Mutating a nanobody against a Spirosoma endophyticum protein

The target is the Tat (twin-arginine translocation) pathway signal sequence protein of Spirosoma endophyticum: MTEYNLNKLTRRKLINLAFTSAAFLAEVTQPAFKLELYYFEGHFIEVSYRKKKPVNEAVHWQICTVNHFPDSPDNTNYLTIYLTQITLPMGKMKN

The starting nanobody, numbered sequentially along its chain, is: QVQLQESGGGLVQAGGSLRLSCAASGNPDDLALMGWYRQAPGKEREFVAAILIRGSAFYADSVKGRFTISRDNAKNTVYLQMNSLKPEDTAVYYCASRAGKYWGQGTQVTVSS

All structures and binding changes here are computed predictions, not measurements.

Is the S56T/R98G mutant predicted to bind more strongly than the parent sequence, meaning the best design so far?

Result: No, it is predicted to be a much weaker binder. In CDR2, T56 keeps serine's hydrogen bond to target D71. In CDR3, R98 lay against target F24 and L25, whereas glycine only grazes L25. The binder shifts, and its D29 leaves target A23. Losing arginine's long side chain probably leaves that greasy patch uncovered.

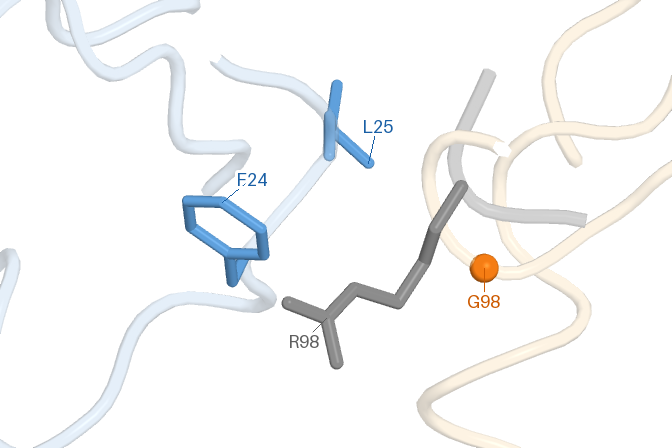
R98G beside target F24 and L25, with the old side chain gray, the new one orange and target residues blue. The close-ups each come from a single predicted structure, whose polar contacts are dashed; some don't hold up in repeat predictions, and the text doesn't count them.

True or false: with I53L/S56G, the binder is predicted to bind less well than the parent sequence.

Result: True, predicted binding is far weaker, and no reliable pose emerges. I53 only brushed target Y39, while S56 hydrogen-bonded to target D71. Glycine cannot make that side-chain bond and may loosen CDR2.

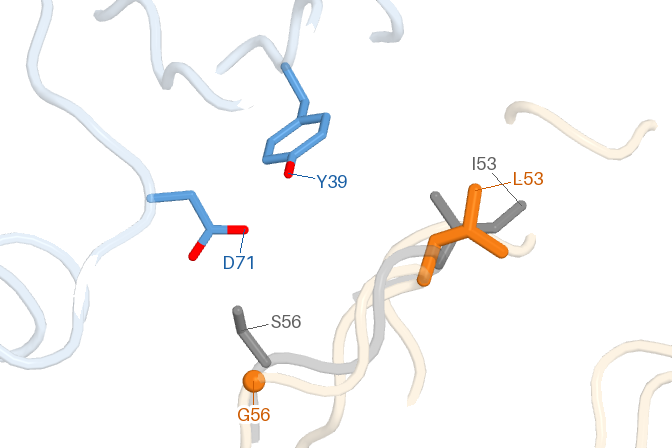
S56G and I53L near target Y39 and D71.

Does S56G/R98L strengthen the binder's predicted hold on the target?

Result: No, modelled binding gets much weaker. G56 makes no lasting contact, and L98, although hydrophobic, hardly reaches target L25. As the binder shifts, its R54 trades target Y39 for D71 and its W103 meets target L88, evidently without making up the loss.

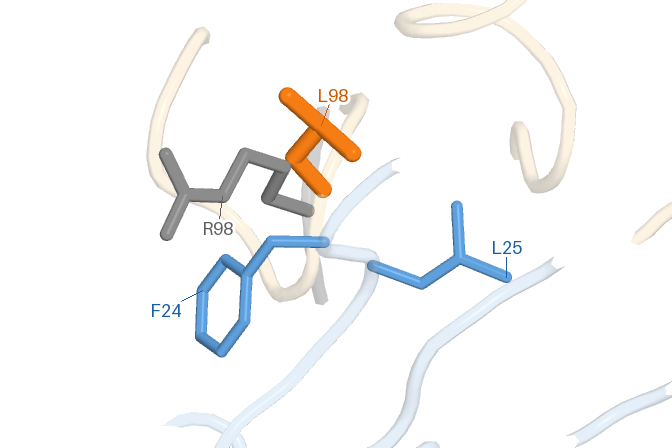
R98L beside target F24 and L25.

Is the L33Q/R54Y mutant expected to be a stronger binder?

Result: No, it is expected to be far weaker and has no trustworthy pose. L33 in CDR1 rested on target L25 and L83, and R54 in CDR2 on target Y39 and G42. Polar glutamine may suit those leucines poorly, though tyrosine could also be responsible.

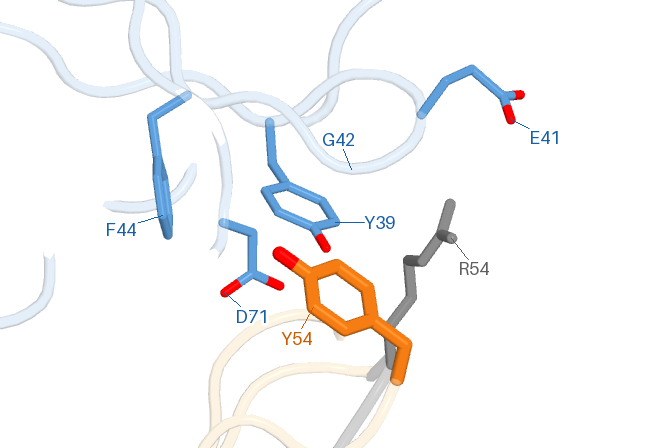
R54Y, overlaid on the parent's pose, near target Y39, E41, G42 and D71.

True or false: L52T/S56V lowers predicted binding relative to the parent sequence.

Result: True, it is predicted to bind less well. L52 in CDR2 nestled among target L25, Y39 and F44. In a shifted pose, threonine keeps only F44 of these and hydrogen-bonds to target D71. V56 replaces serine's hydrogen bond with packing on target D71, S72 and P73. The new contacts seem a poor trade for leucine's hydrophobic fit.

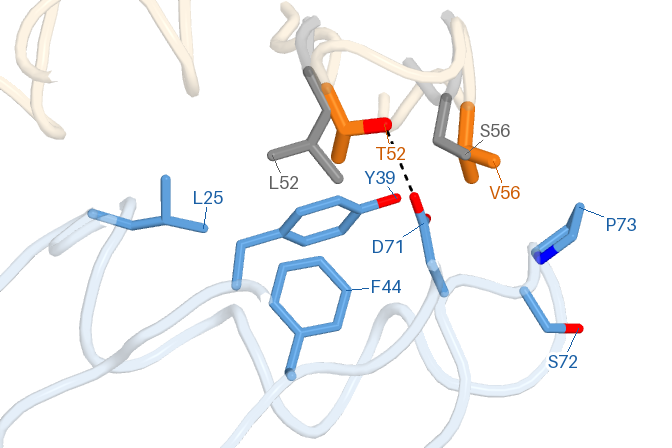
L52T and S56V among target L25, Y39, F44, D71, S72 and P73.

Does A50L/R98S tighten the modelled grip on the target?

Result: No, it weakens greatly. Position 50 in CDR2 still touches target L83, but S98 only skims target F24 and L25. The binder moves, and its framework Y37 switches its hydrogen bond from the backbone of target L83 to that of I86. Leucine's extra bulk or serine's short reach could drive the move.

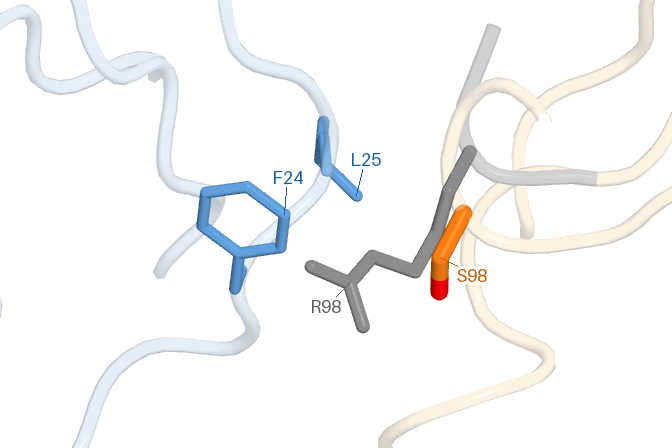
R98S beside target F24 and L25.

Is the L33G/R98D mutant a stronger binder in the prediction?

Result: No, it is much weaker, with no dependable pose. Glycine removes the side chain that met target L25 and L83, and aspartate brings a short, charged group to target F24 and L25. Both plausibly cost hydrophobic contact.

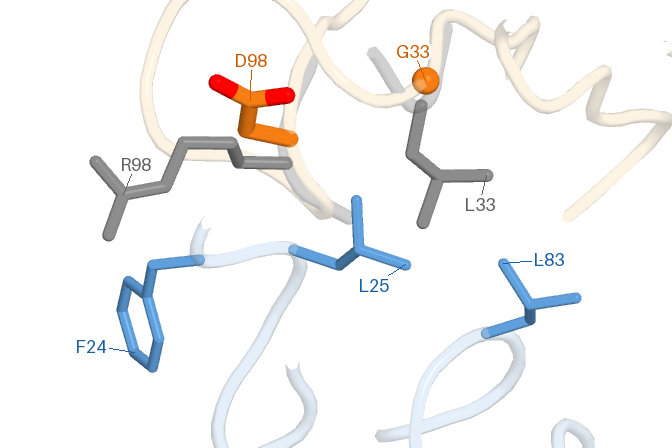
R98D and L33G, overlaid on the parent's pose, near target F24, L25 and L83.

True or false: with S56R/F58V, the binder is expected to bind less well than the parent sequence.

Result: False; it is expected to bind better and becomes the parent sequence. Where serine offered a hydrogen bond, R56 forms a salt bridge with target D71, bonds to its backbone and lies along target S72, P73 and T76. Nearby in CDR2, the smaller V58 gives up target L79 but keeps T76 and L83. The pose adjusts, and arginine's reach may help, though neither mutation is tested alone.

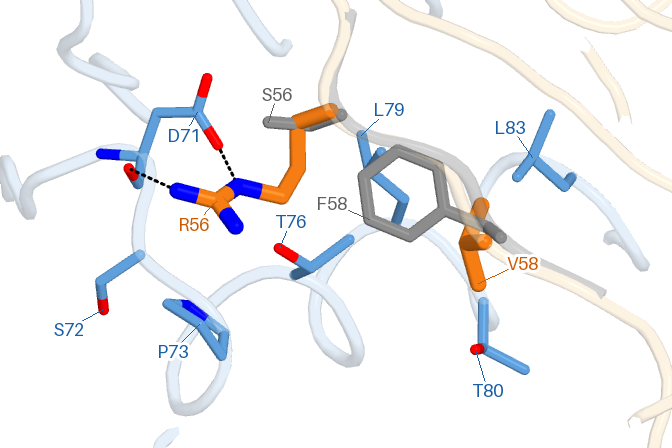
F58V and S56R against target D71, S72, P73, T76, L79 and L83.

Does L33R/V58A strengthen predicted binding?

Result: No, predicted binding falls sharply, and no credible pose is found. Arginine puts a charge where L33 met target L25, while alanine trims the side chain resting on target T76 and L83. Either could undermine the nonpolar interface.

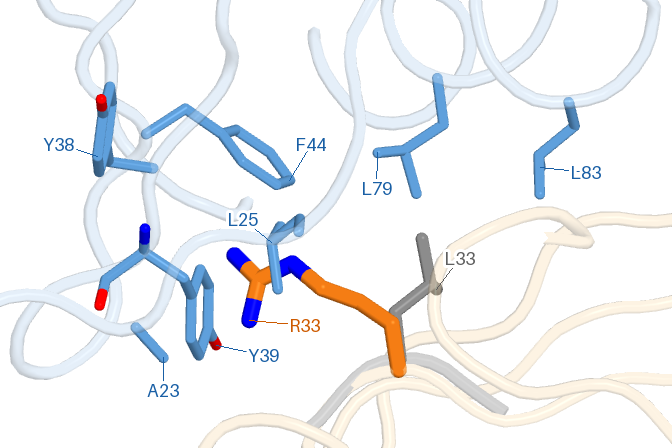
L33R, overlaid on the parent's pose, near target L25, Y39, F44 and L83.

Is the L33I/L52I mutant modelled as a stronger binder?

Result: No, it is modelled as far weaker. The leucines both pressed on target L25, and L52 also on Y39 and F44. Now I33 just grazes target L25 and L83, and I52 just grazes F44. Binder R54 also loses target E41 and G42. Isoleucine is similarly greasy but branches nearer the backbone, so shape appears to matter.

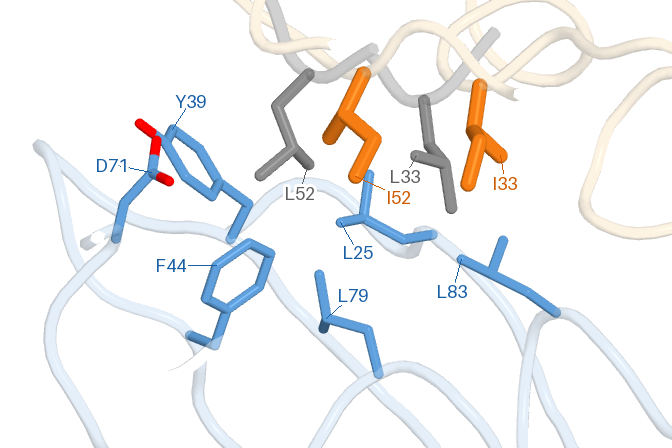
L52I and L33I near target L25, Y39, F44 and L83.

True or false: L33Y/L52M is predicted to bind less well than the parent sequence.

Result: True, far less well, and its predicted placement is uncertain. A bulky ring and a flexible, unbranched chain may fail to reproduce the leucines' fit around target L25, Y39 and F44.

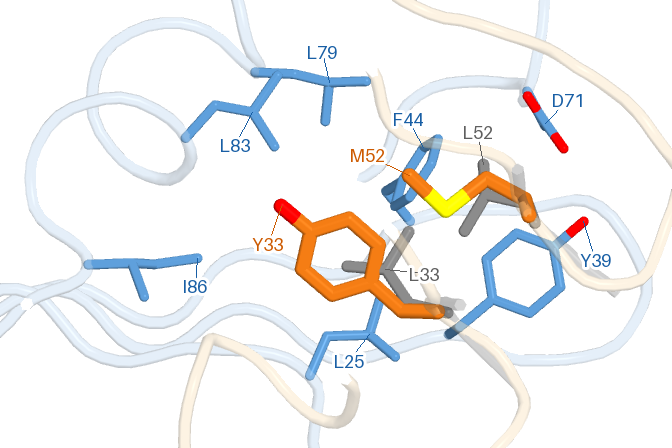
L52M and L33Y near target L25, Y39, F44 and L83.

Does R54P/R56W give the binder a stronger predicted hold?

Result: No, predicted binding gets weaker. Proline loses R54's packing on target Y39 and G42 and its hydrogen bond to the E41 backbone. W56 keeps the backbone bond to target D71 and reaches F44 and L79, but gives up the salt bridge and S72, P73 and T76. The binder shifts, and its R98 slips off target L25. Either mutation could account for the decline.

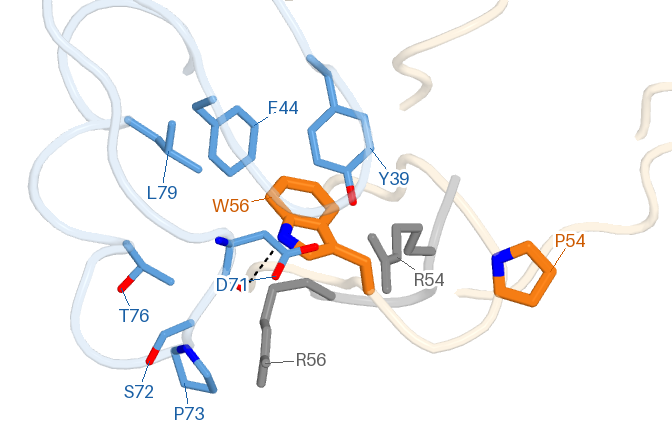
R56W and R54P near target Y39, F44, D71 and L79.

Is the R56L/K101R mutant predicted to be a stronger binder?

Result: Yes, it is predicted to be stronger and becomes the parent sequence. L56 keeps arginine's packing on target D71, S72, P73 and T76 and adds F44, while binder R54 takes over the salt bridge to D71. Position 56 therefore seems to need reach more than charge. Position 101 in CDR3 has no lasting contact before or after, so the contacts cannot explain any part it plays.

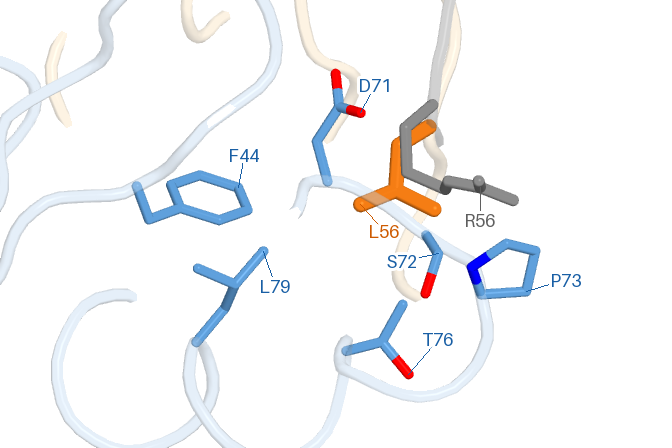
R56L against target F44, D71, S72, P73 and T76.

True or false: with L52T/R98N, the binder is expected to bind less well than the parent sequence.

Result: True, expected binding is weaker. T52 leaves target L25, Y39 and F44 to hydrogen-bond with D71, and binder R54 loses its salt bridge there, perhaps through competition. N98 still touches target L25 and bonds to the F24 backbone, while binder R101 now meets F24. These contacts may cushion the loss.

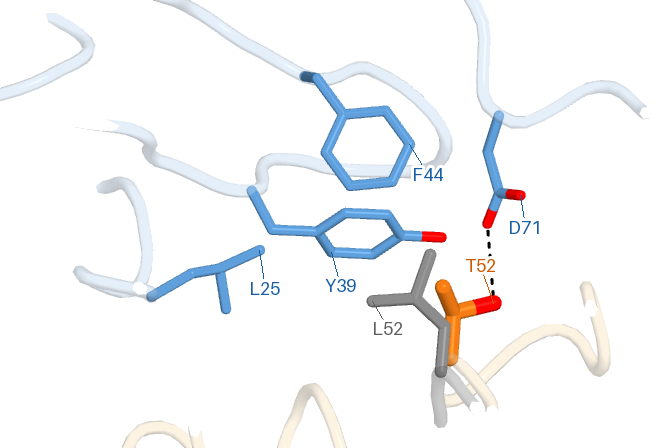
L52T near target L25, Y39, F44 and D71.

Does G100V/R101I strengthen the modelled hold on the target?

Result: No, it becomes much weaker. Neither CDR3 position touched the target consistently before; now V100 meets target I86 and I101 brushes F24. The contacts do not explain the drop, though the loop may need glycine's flexibility.

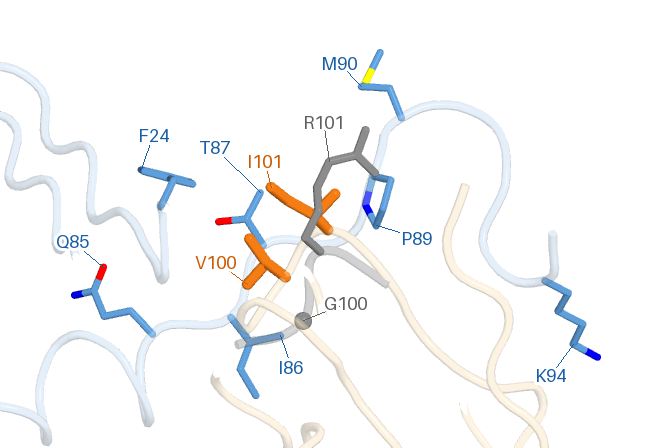
G100V and R101I near target F24 and I86.

Is the L52T/L56V mutant expected to be a stronger binder?

Result: No, it is expected to be weaker. T52 again bonds to target D71, keeping F44 but losing L25 and Y39. The shorter V56 retains only target S72 and P73. In the shifted pose, binder L33 leaves target L25, and binder R54 moves its salt bridge from target D71 to E3. Shortening both leucines probably leaves too little nonpolar contact.

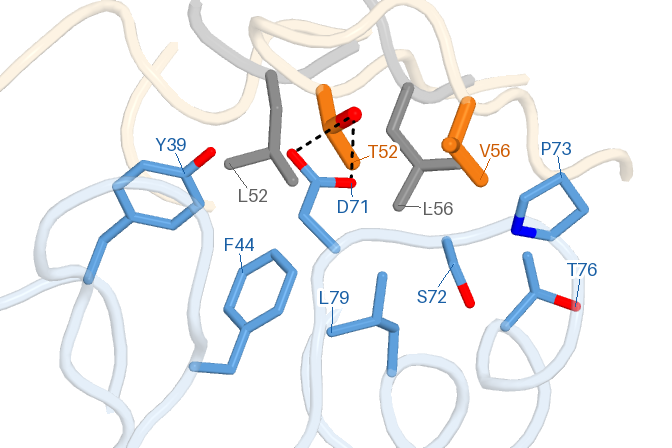
L56V and L52T near target Y39, F44, D71, S72 and P73.

The best design carries S56L/F58V/K101R and is predicted to bind far better than the starting nanobody, with a confidently modelled interface: QVQLQESGGGLVQAGGSLRLSCAASGNPDDLALMGWYRQAPGKEREFVAAILIRGLAVYADSVKGRFTISRDNAKNTVYLQMNSLKPEDTAVYYCASRAGRYWGQGTQVTVSS

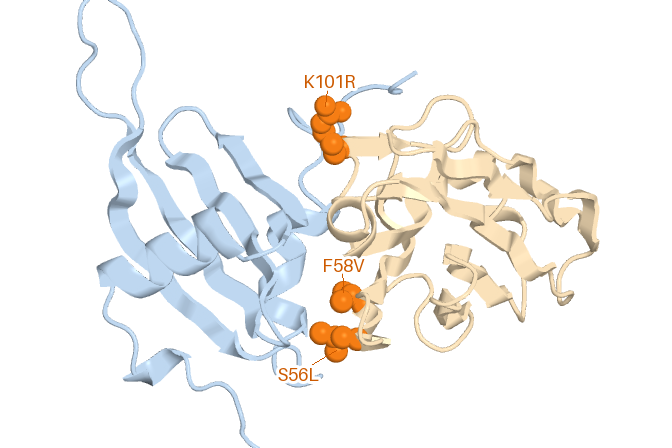
The whole final complex, with the target pale blue, the binder pale orange and side chains that differ from the start as orange spheres.

For this target, the predictions favor a largely hydrophobic binding face centred on CDR2, although paired mutations make each preference an inference. Leucines at binder positions 33 and 52 cover the target's strand residue L25, with L52 also reaching Y39 and F44. Leucine at 56 spans target F44, the D71 to P73 loop and T76, leaving arginine at 54 to pair with D71. Valine at 58 suffices against the target's helical T76 and L83, and binder Y37, F47, A50 and A99 also gather around L83. Arginine at 98 supplies a long side chain across target F24 and L25.

The predictions argue against replacing L33 or L52, even with other hydrophobic residues, and against trading L52's packing for a hydrogen bond. They also disfavor glycine at 56, shorter side chains at 98, and making positions 100 and 101 hydrophobic together.